# Fitting a minibinder to DinB

A surface that mixes greasy and polar groups poses a double problem: a binder must cover the hydrophobic parts while replacing the hydrogen bonds that buried polar groups once made with water. The site considered here, on the helices of the damage-inducible protein DinB from Bacteroidota, is such a surface.

Target sequence: MKDHFICLFNYDHYCNKQIIDILLGTDIQGKALDLMAHIFNAQQIWLNRCTQRAMNGLKPWDAIKADELTDTNDKNFSQWCDYVNSLQPADLDGVISYQNFSGASFNDQLIDIISHVINHGTHHRAQVGQLLKAAGAELPATDYVHYIRTIKAFITNTQ

Starting binder, 80 residues: SPPDSPPALKALRQLKKDIAKLRKLLANPGSSLKAIKKQAKKAVRSLKRYLRKSKNFSKVMYNQLEVALAVAKYKARAAQ

Structure prediction before any mutation:
Amino acid sequence: MKDHFICLFNYDHYCNKQIIDILLGTDIQGKALDLMAHIFNAQQIWLNRCTQRAMNGLKPWDAIKADELTDTNDKNFSQWCDYVNSLQPADLDGVISYQNFSGASFNDQLIDIISHVINHGTHHRAQVGQLLKAAGAELPATDYVHYIRTIKAFITNTQ
Amino acid sequence: SPPDSPPALKALRQLKKDIAKLRKLLANPGSSLKAIKKQAKKAVRSLKRYLRKSKNFSKVMYNQLEVALAVAKYKARAAQ
């Protein structure tokens, strides 16, 4: 289970890197930038919930400068990988208790939270992809099976 | 993750050098495929040395991804 979640965060990092490189090479700004920032803010919010850390004013739609996207992707990836790697087998069956920004309380399974973070990234990258395509950019290969056949295959063979 | 030992840090410095050289070759349209392939093999060897010495999980994952992306760029260029 832990190795699968690490694989999903490797995939998420790969996809974000590909999209960021395309985004920075275009004159598209505004909504595409806001969507990428939202992916990264959500990753940090969920990690704070999983680790019982304060939000320190972090909000889902906070701005991130275009030239900070790559470092933010790298930082979030490293923090999530370290968190998942720290989990014991019993933690993977665990429930995370948190409050949302309206103050409502929730108790969600950790496996559902991790799955949500990955799916949330895929959802918003699809929105960014449509904006990039409309601006004439060639869409990057972010299909999961493509990642498995190329990047994951290389990683597995060098271990 | 535990911090890298002095031998792992030495291996990491060499790996970063080899990745940087590979990226420069890939960024230059005039680079020969032979030169890129040779440097890619060197980066992979440096990665393997780092993997053997490091217990820093996030740095291991990060550098595996960096080399994998560069190798994928080489393979795409070689297929053209």

All structures and effects on binding described here are computed, and none comes from an experiment. Each mutant is made by swapping binder residues in the best design so far.

## Glutamine 64 to methionine

Q: The starting binder has no reliable placement, so Gln64 in helix 3 has no assignable contacts. What does methionine do there?

A: The calculation disfavors it. The binder remains unplaced, leaving no contacts to explain why.

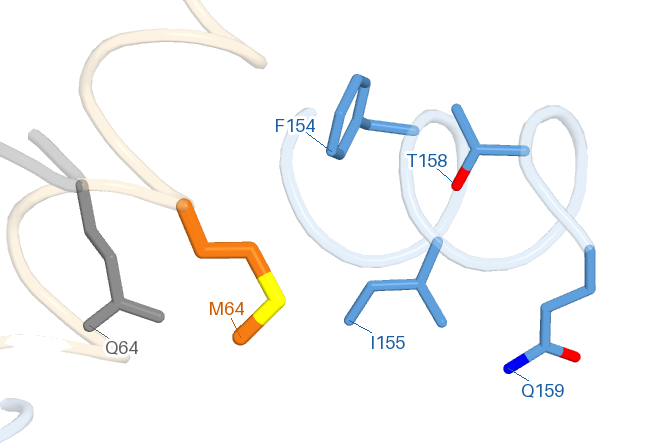
Glutamine 64 (gray) to methionine (orange), with target Phe154, Ile155, Thr158 and Gln159 in blue. Only one of the repeated predictions is pictured each time, with dashes for its possible hydrogen bonds; the text counts only contacts that most of the models share.

## Valine 44 to lysine

Q: Val44 in helix 2 likewise has no defined partner. What if it carries a positive charge?

A: The swap is expected to hurt. Again, no trustworthy pose emerges to interpret.

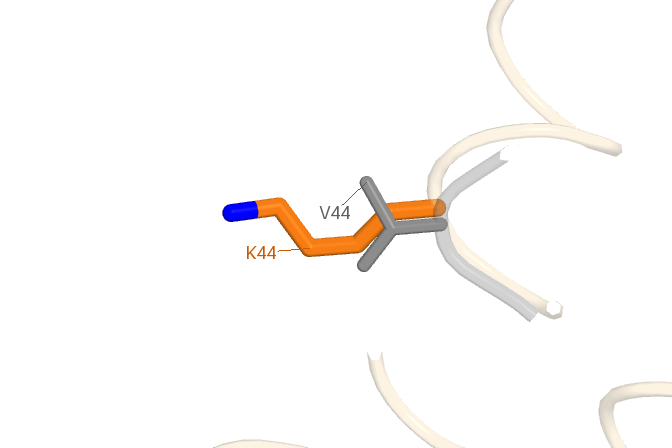
Valine 44 to lysine, with the old binder overlaid and no target residue nearby.

## Lysine 48 to threonine and valine 67 to phenylalanine

Q: Neither Lys48 in helix 2 nor Val67 in helix 3 has settled contacts. How does changing both fare?

A: The predicted effect is negative. The placement stays uncertain, and neither swap can be singled out.

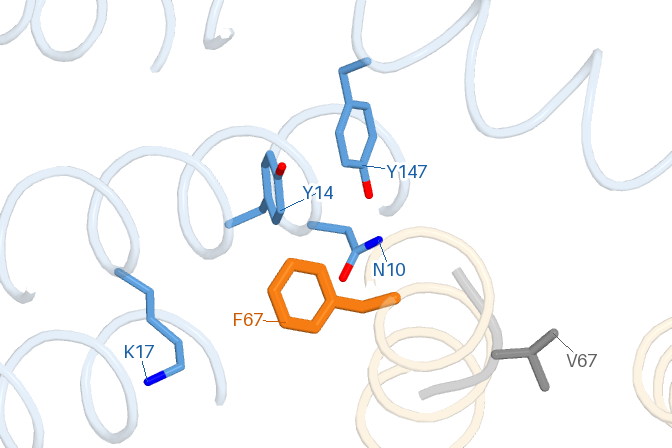
Valine 67 to phenylalanine, old binder overlaid, with target Asn10, Tyr14, Lys17 and Tyr147.

## Methionine 61 to glutamine

Q: Met61 lies in helix 3 of the still unplaced binder. What does an amide of similar size do?

A: It is expected to enhance affinity greatly, and is kept. The binder now docks convincingly, with Gln61 hydrogen bonding to target Asn10 and resting against Phe77. That directional bond probably helps fix the orientation.

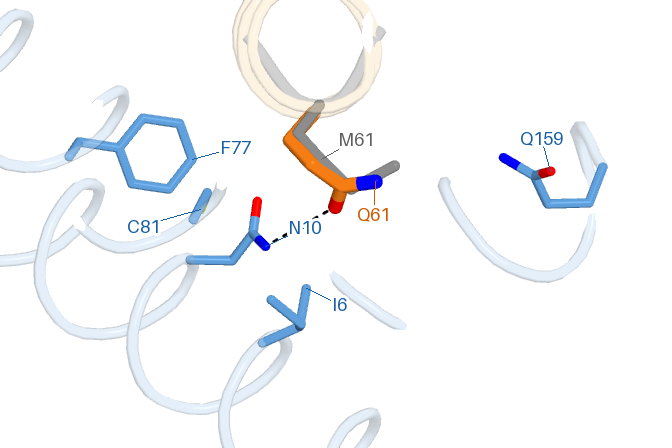
Methionine 61 to glutamine, with target Ile6, Asn10, Phe77 and Cys81.

## Leucine 65 to asparagine

Q: Leu65 in helix 3 leans on target His13 and Tyr14. What happens with asparagine?

A: Predicted binding hardly changes, so leucine stays. Asn65 touches and hydrogen bonds to target Asn10, perhaps offsetting the lost packing.

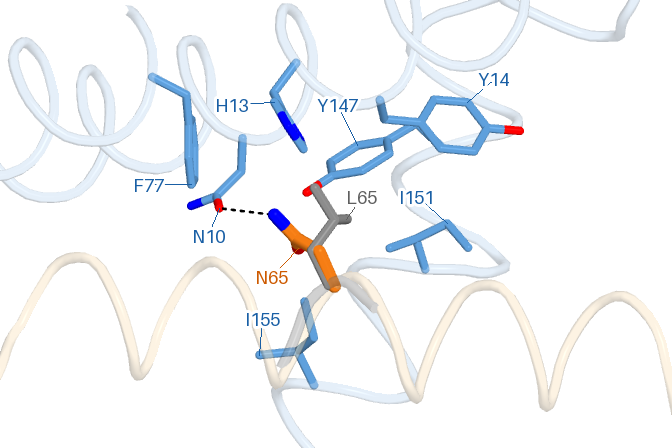
Leucine 65 to asparagine, with target Asn10, His13 and Tyr14.

## Serine 58 to asparagine

Q: Ser58 in helix 3 touches target Ser78 and hydrogen bonds to Asp82 through both backbone and side chain. How does asparagine compare?

A: It is predicted to destabilize the complex severely. The binder loses its defined placement, suggesting that the larger amide cannot reproduce serine's close fit.

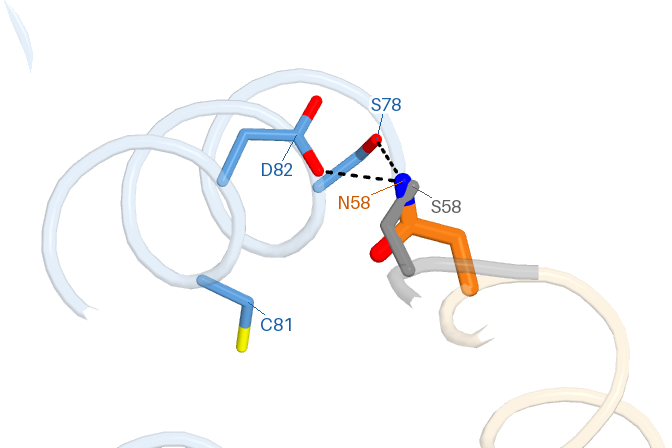
Serine 58 to asparagine, with target Ser78, Cys81 and Asp82.

## Leucine 65 to asparagine and leucine 69 to aspartate

Q: Leu65 covers target His13 and Tyr14, while Leu69, one turn along, meets target Tyr14 and Lys17. What if both become polar?

A: The pair is favored by the calculation and carried forward. Asn65 hydrogen bonds to target Asn10 and Tyr147 and touches Ile151, while Asp69 hydrogen bonds to target Tyr14. Since Asn65 alone is neutral, aspartate appears to make the difference, possibly by engaging the tyrosine hydroxyl, though it may need Asn65 beside it.

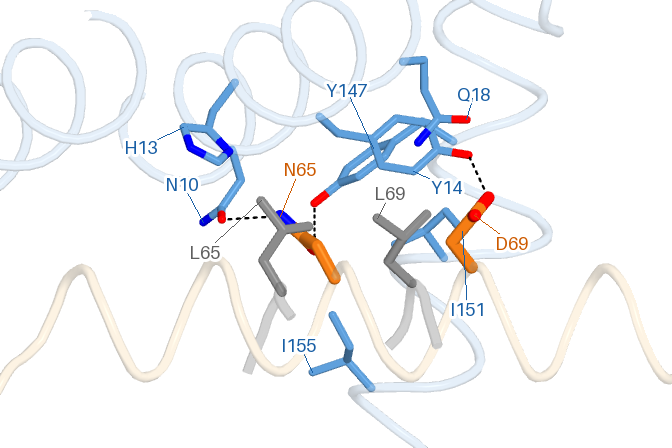
Leucine 65 to asparagine and leucine 69 to aspartate, with target Asn10, Tyr14 and Tyr147.

## Glutamine 64 to valine

Q: Gln64 now rests on target Ile155. How does a branched hydrocarbon fare there?

A: Valine is expected to reduce affinity sharply. It meets target Ile151 and Phe154, but the binder shifts and its Phe57 leaves target Ile6 and Cys81. The new packing may cost the fit elsewhere.

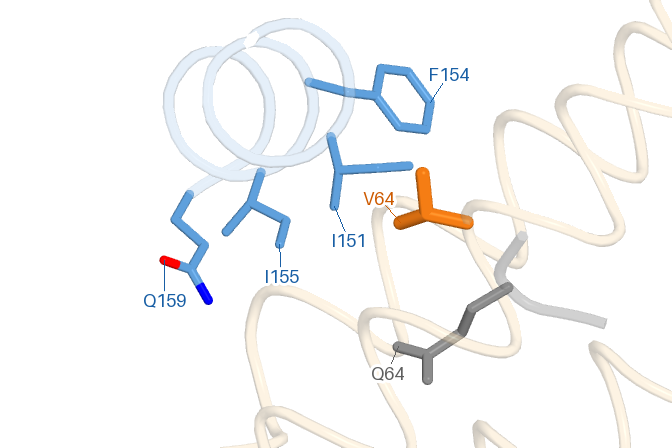
Glutamine 64 to valine, with target Ile151, Phe154 and Ile155.

## Serine 1 to tyrosine and aspartate 69 to leucine

Q: The backbone of Ser1, in the terminal loop, hydrogen bonds to target Asp82, and Asp69 bonds to target Tyr14. What follows from replacing both?

A: The predicted effect is strongly negative. Tyr1 gains hydrogen bonds to target Asn85 and Ser86. Leu69 touches target Tyr14 without bonding, and binder Asn65 loses target Tyr147 and Ile151. The broken polar network is a plausible cause, but the swaps are not separated.

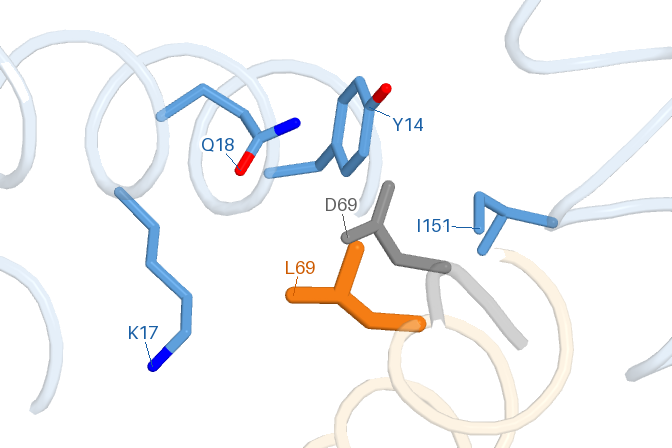
Aspartate 69 to leucine, with target Tyr14, Lys17 and Gln18.

## Alanine 68 to leucine and lysine 73 to glycine

Q: In helix 3, Ala68 nestles against target Ile151, Phe154 and Ile155, and Lys73 hydrogen bonds to target Gln18. What if one grows and the other shrinks?

A: This mutant is expected to hurt binding. The binder moves, Leu68 trades target Phe154 for Tyr147, and Gly73 makes no lasting contact. Crowding, the lost bond or both could be responsible.

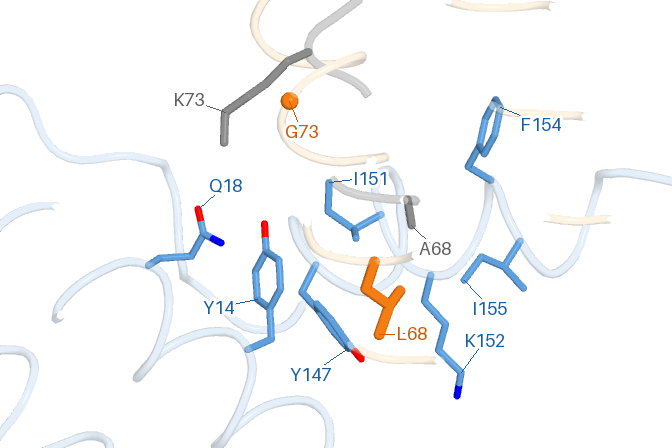
Alanine 68 to leucine and lysine 73 to glycine, with target Gln18, Tyr147, Ile151 and Ile155.

## Glutamine 64 to arginine

Q: What if Gln64, lying against target Ile155, becomes longer and charged?

A: The calculation strongly disfavors it. Arg64 keeps target Ile155 and adds Gln159, so the contacts do not explain the loss.

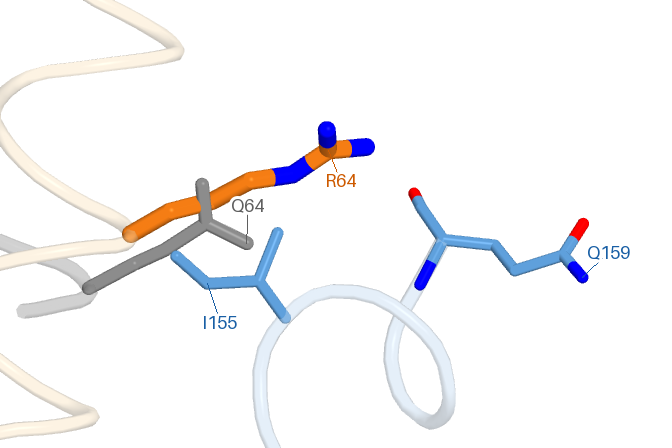
Glutamine 64 to arginine, with target Ile155 and Gln159.

## Glutamine 64 to methionine, in the docked binder

Q: With Gln64 touching target Ile155, how does methionine fare in this setting?

A: It is predicted to destabilize the complex greatly. Met64 adds target Ile151 and Phe154 but, as with valine, the binder shifts and its Phe57 loses target Ile6 and Cys81. Extra hydrophobic contact here seems to pull the helix out of position.

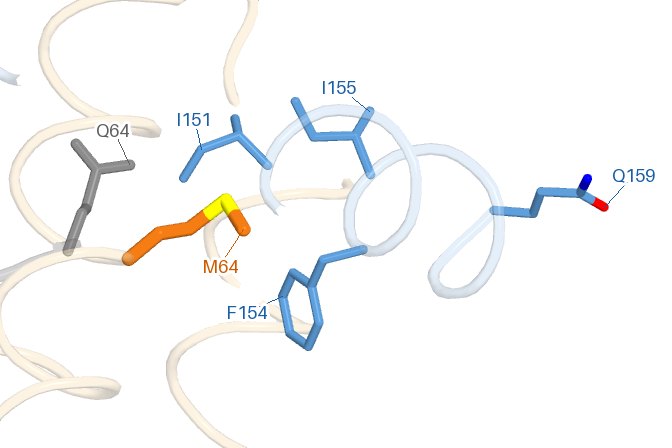
Glutamine 64 to methionine, with target Ile151, Phe154 and Ile155.

## Serine 58 to threonine

Q: Ser58 now touches target Phe77 and hydrogen bonds to target Ser78. What does an added methyl group do?

A: It is expected to reduce affinity steeply. Thr58 touches both residues but loses the bond, and binder Tyr62 leaves target Asp74 and Phe77. The branch probably disturbs a tight fit.

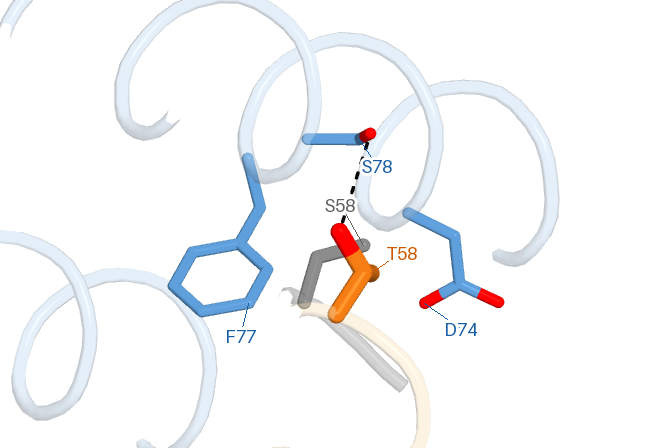
Serine 58 to threonine, with target Asp74, Phe77 and Ser78.

## Lysine 75 to phenylalanine

Q: Lys75, late in helix 3, has no consistent target partner. What does an aromatic ring do there?

A: The predicted effect is positive, and the swap is kept. Phe75 lies against target Thr150 and Phe154, and the binder resettles with its Ala40 and Lys41 also on Phe154. Enclosing that target ring likely buries more hydrophobic surface.

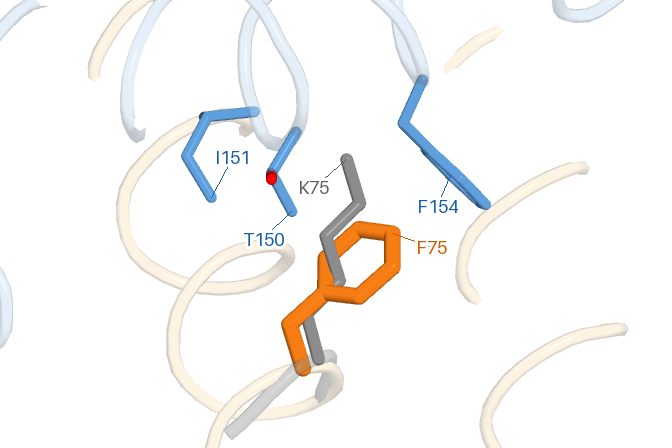
Lysine 75 to phenylalanine, old binder overlaid, with target Thr150, Ile151 and Phe154.

## Serine 58 to lysine

Q: Ser58 now hydrogen bonds to target Ser78 and Asp82. How does a positive charge fare near that acid?

A: Lysine is heavily disfavored by the calculation. It only grazes target Ser78 and forms no salt bridge. It is probably too long to replace serine's short-range bonds.

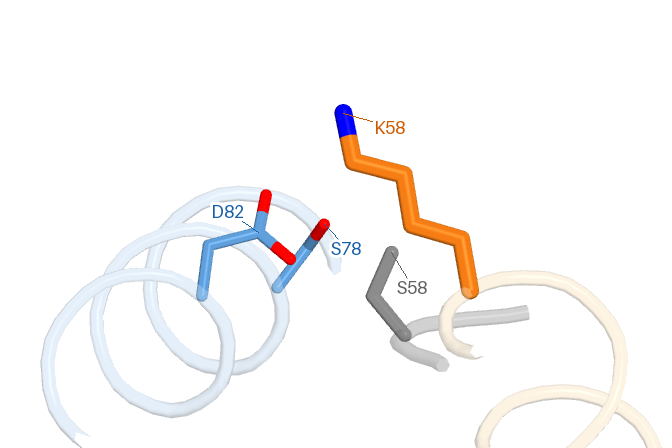
Serine 58 to lysine, with target Ser78 and Asp82.

## Lysine 41 to glutamate

Q: Lys41 in helix 2 lies along target Phe154 and Thr158. What does reversing its charge do?

A: The predicted effect is neutral, and lysine stays. Glu41 touches the same residues, suggesting that the contact depends on the hydrocarbon stem.

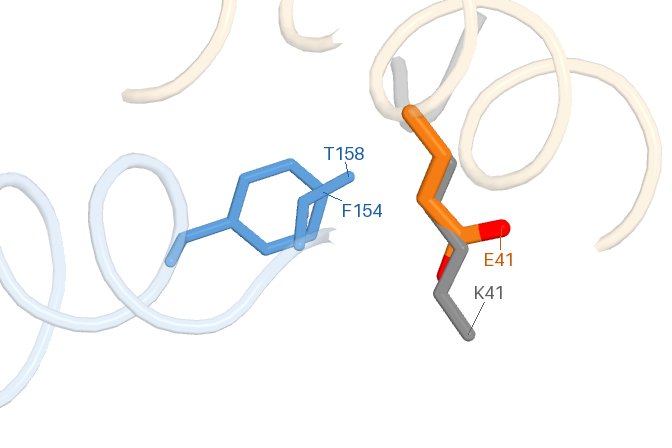
Lysine 41 to glutamate, with target Phe154 and Thr158.

## Glycine 30 to serine

Q: Gly30 sits in a loop with no regular target contact. What does serine change?

A: Expected affinity is about the same, so glycine remains. Ser30 finds no partner either, which likely explains the result.

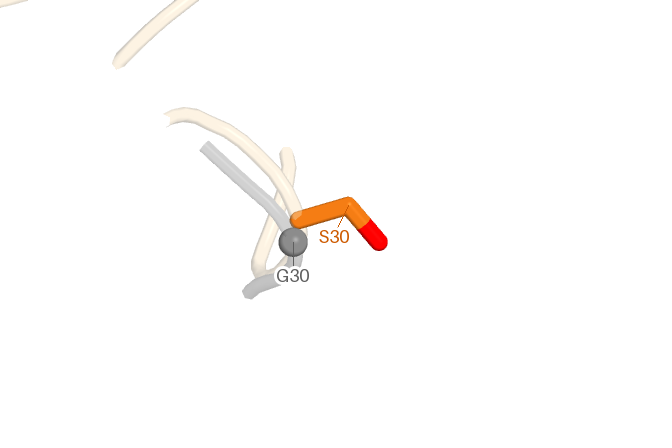
Glycine 30 to serine, with no target residue nearby.

## Alanine 72 to glycine

Q: Ala72 in helix 3 presses on target Tyr14 and Ile151. What happens without its methyl group?

A: The swap is predicted to stabilize the complex and is kept. Gly72 only brushes those residues, while Asp69 gains a salt bridge to target Lys17 and Asn65 reaches target Phe77. The helix may settle closer, outweighing both glycine's usual cost to a helix and the new proximity of binder Lys73 to the like-charged Lys17.

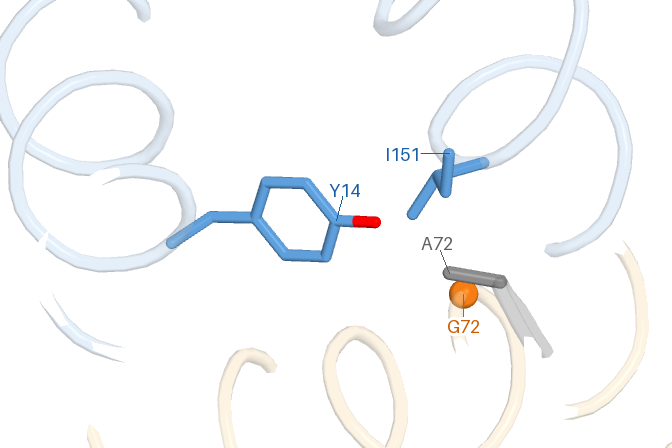
Alanine 72 to glycine, with target Tyr14 and Ile151.

## Asparagine 65 to threonine

Q: Asn65 hydrogen bonds to target His13 and the Asn10 backbone, and touches Phe77. How does threonine compare?

A: The calculation shows no clear preference, so asparagine stays. Thr65 rests on target His13 and Phe77 without those bonds. A new bond from binder Gln64 to target Asn10 may compensate.

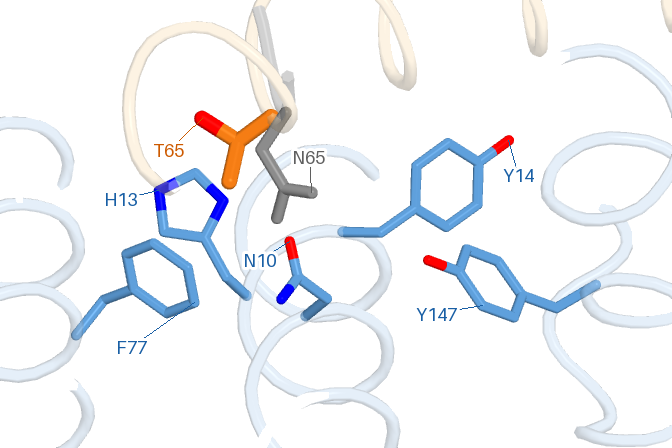
Asparagine 65 to threonine, with target Asn10, His13 and Phe77.

## The final design

The best design overall is the Gly72 mutant, which the calculation strongly favors over the start and places confidently. It carries methionine 61 to glutamine, leucine 65 to asparagine, leucine 69 to aspartate, alanine 72 to glycine and lysine 75 to phenylalanine.

Final sequence: SPPDSPPALKALRQLKKDIAKLRKLLANPGSSLKAIKKQAKKAVRSLKRYLRKSKNFSKVQYNQNEVADAVGKYFARAAQ

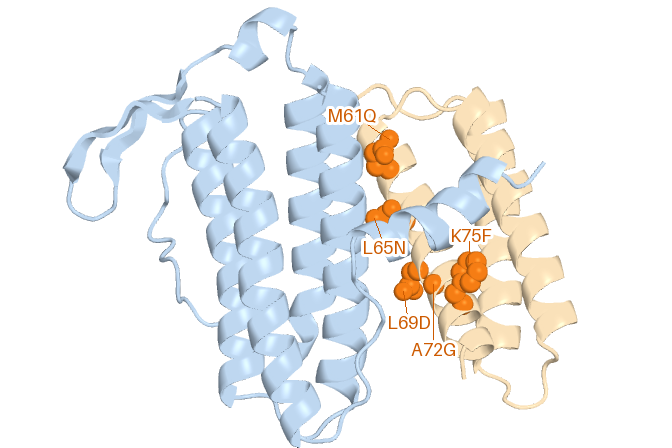
The final complex, with the target pale blue, the binder pale orange and the changed side chains as orange spheres.

## What this target wants from a binder

The predictions favor an interface carried by helix 3, with a polar middle. Gln61 supplies an amide for target Asn10, and Asp69 an acid for target Lys17 and Gln18. Position 65 accepts asparagine or threonine. Close approaches suit small residues: serine at 58, facing target Ser78 and Asp82, and glycine at 72, facing target Tyr14 and Ile151.

Hydrophobic packing flanks this middle. Binder Phe57 covers target Ile6 and Cys81, while binder Val71 and Phe75 join Ala40, Lys41 and Val44 of helix 2 around target Phe154.

The predictions argue against enlarging binder Ser58 or replacing Gln64 with valine, methionine or arginine. They reward a helix that fits along its whole length, and extra contact at one position is no guarantee of that.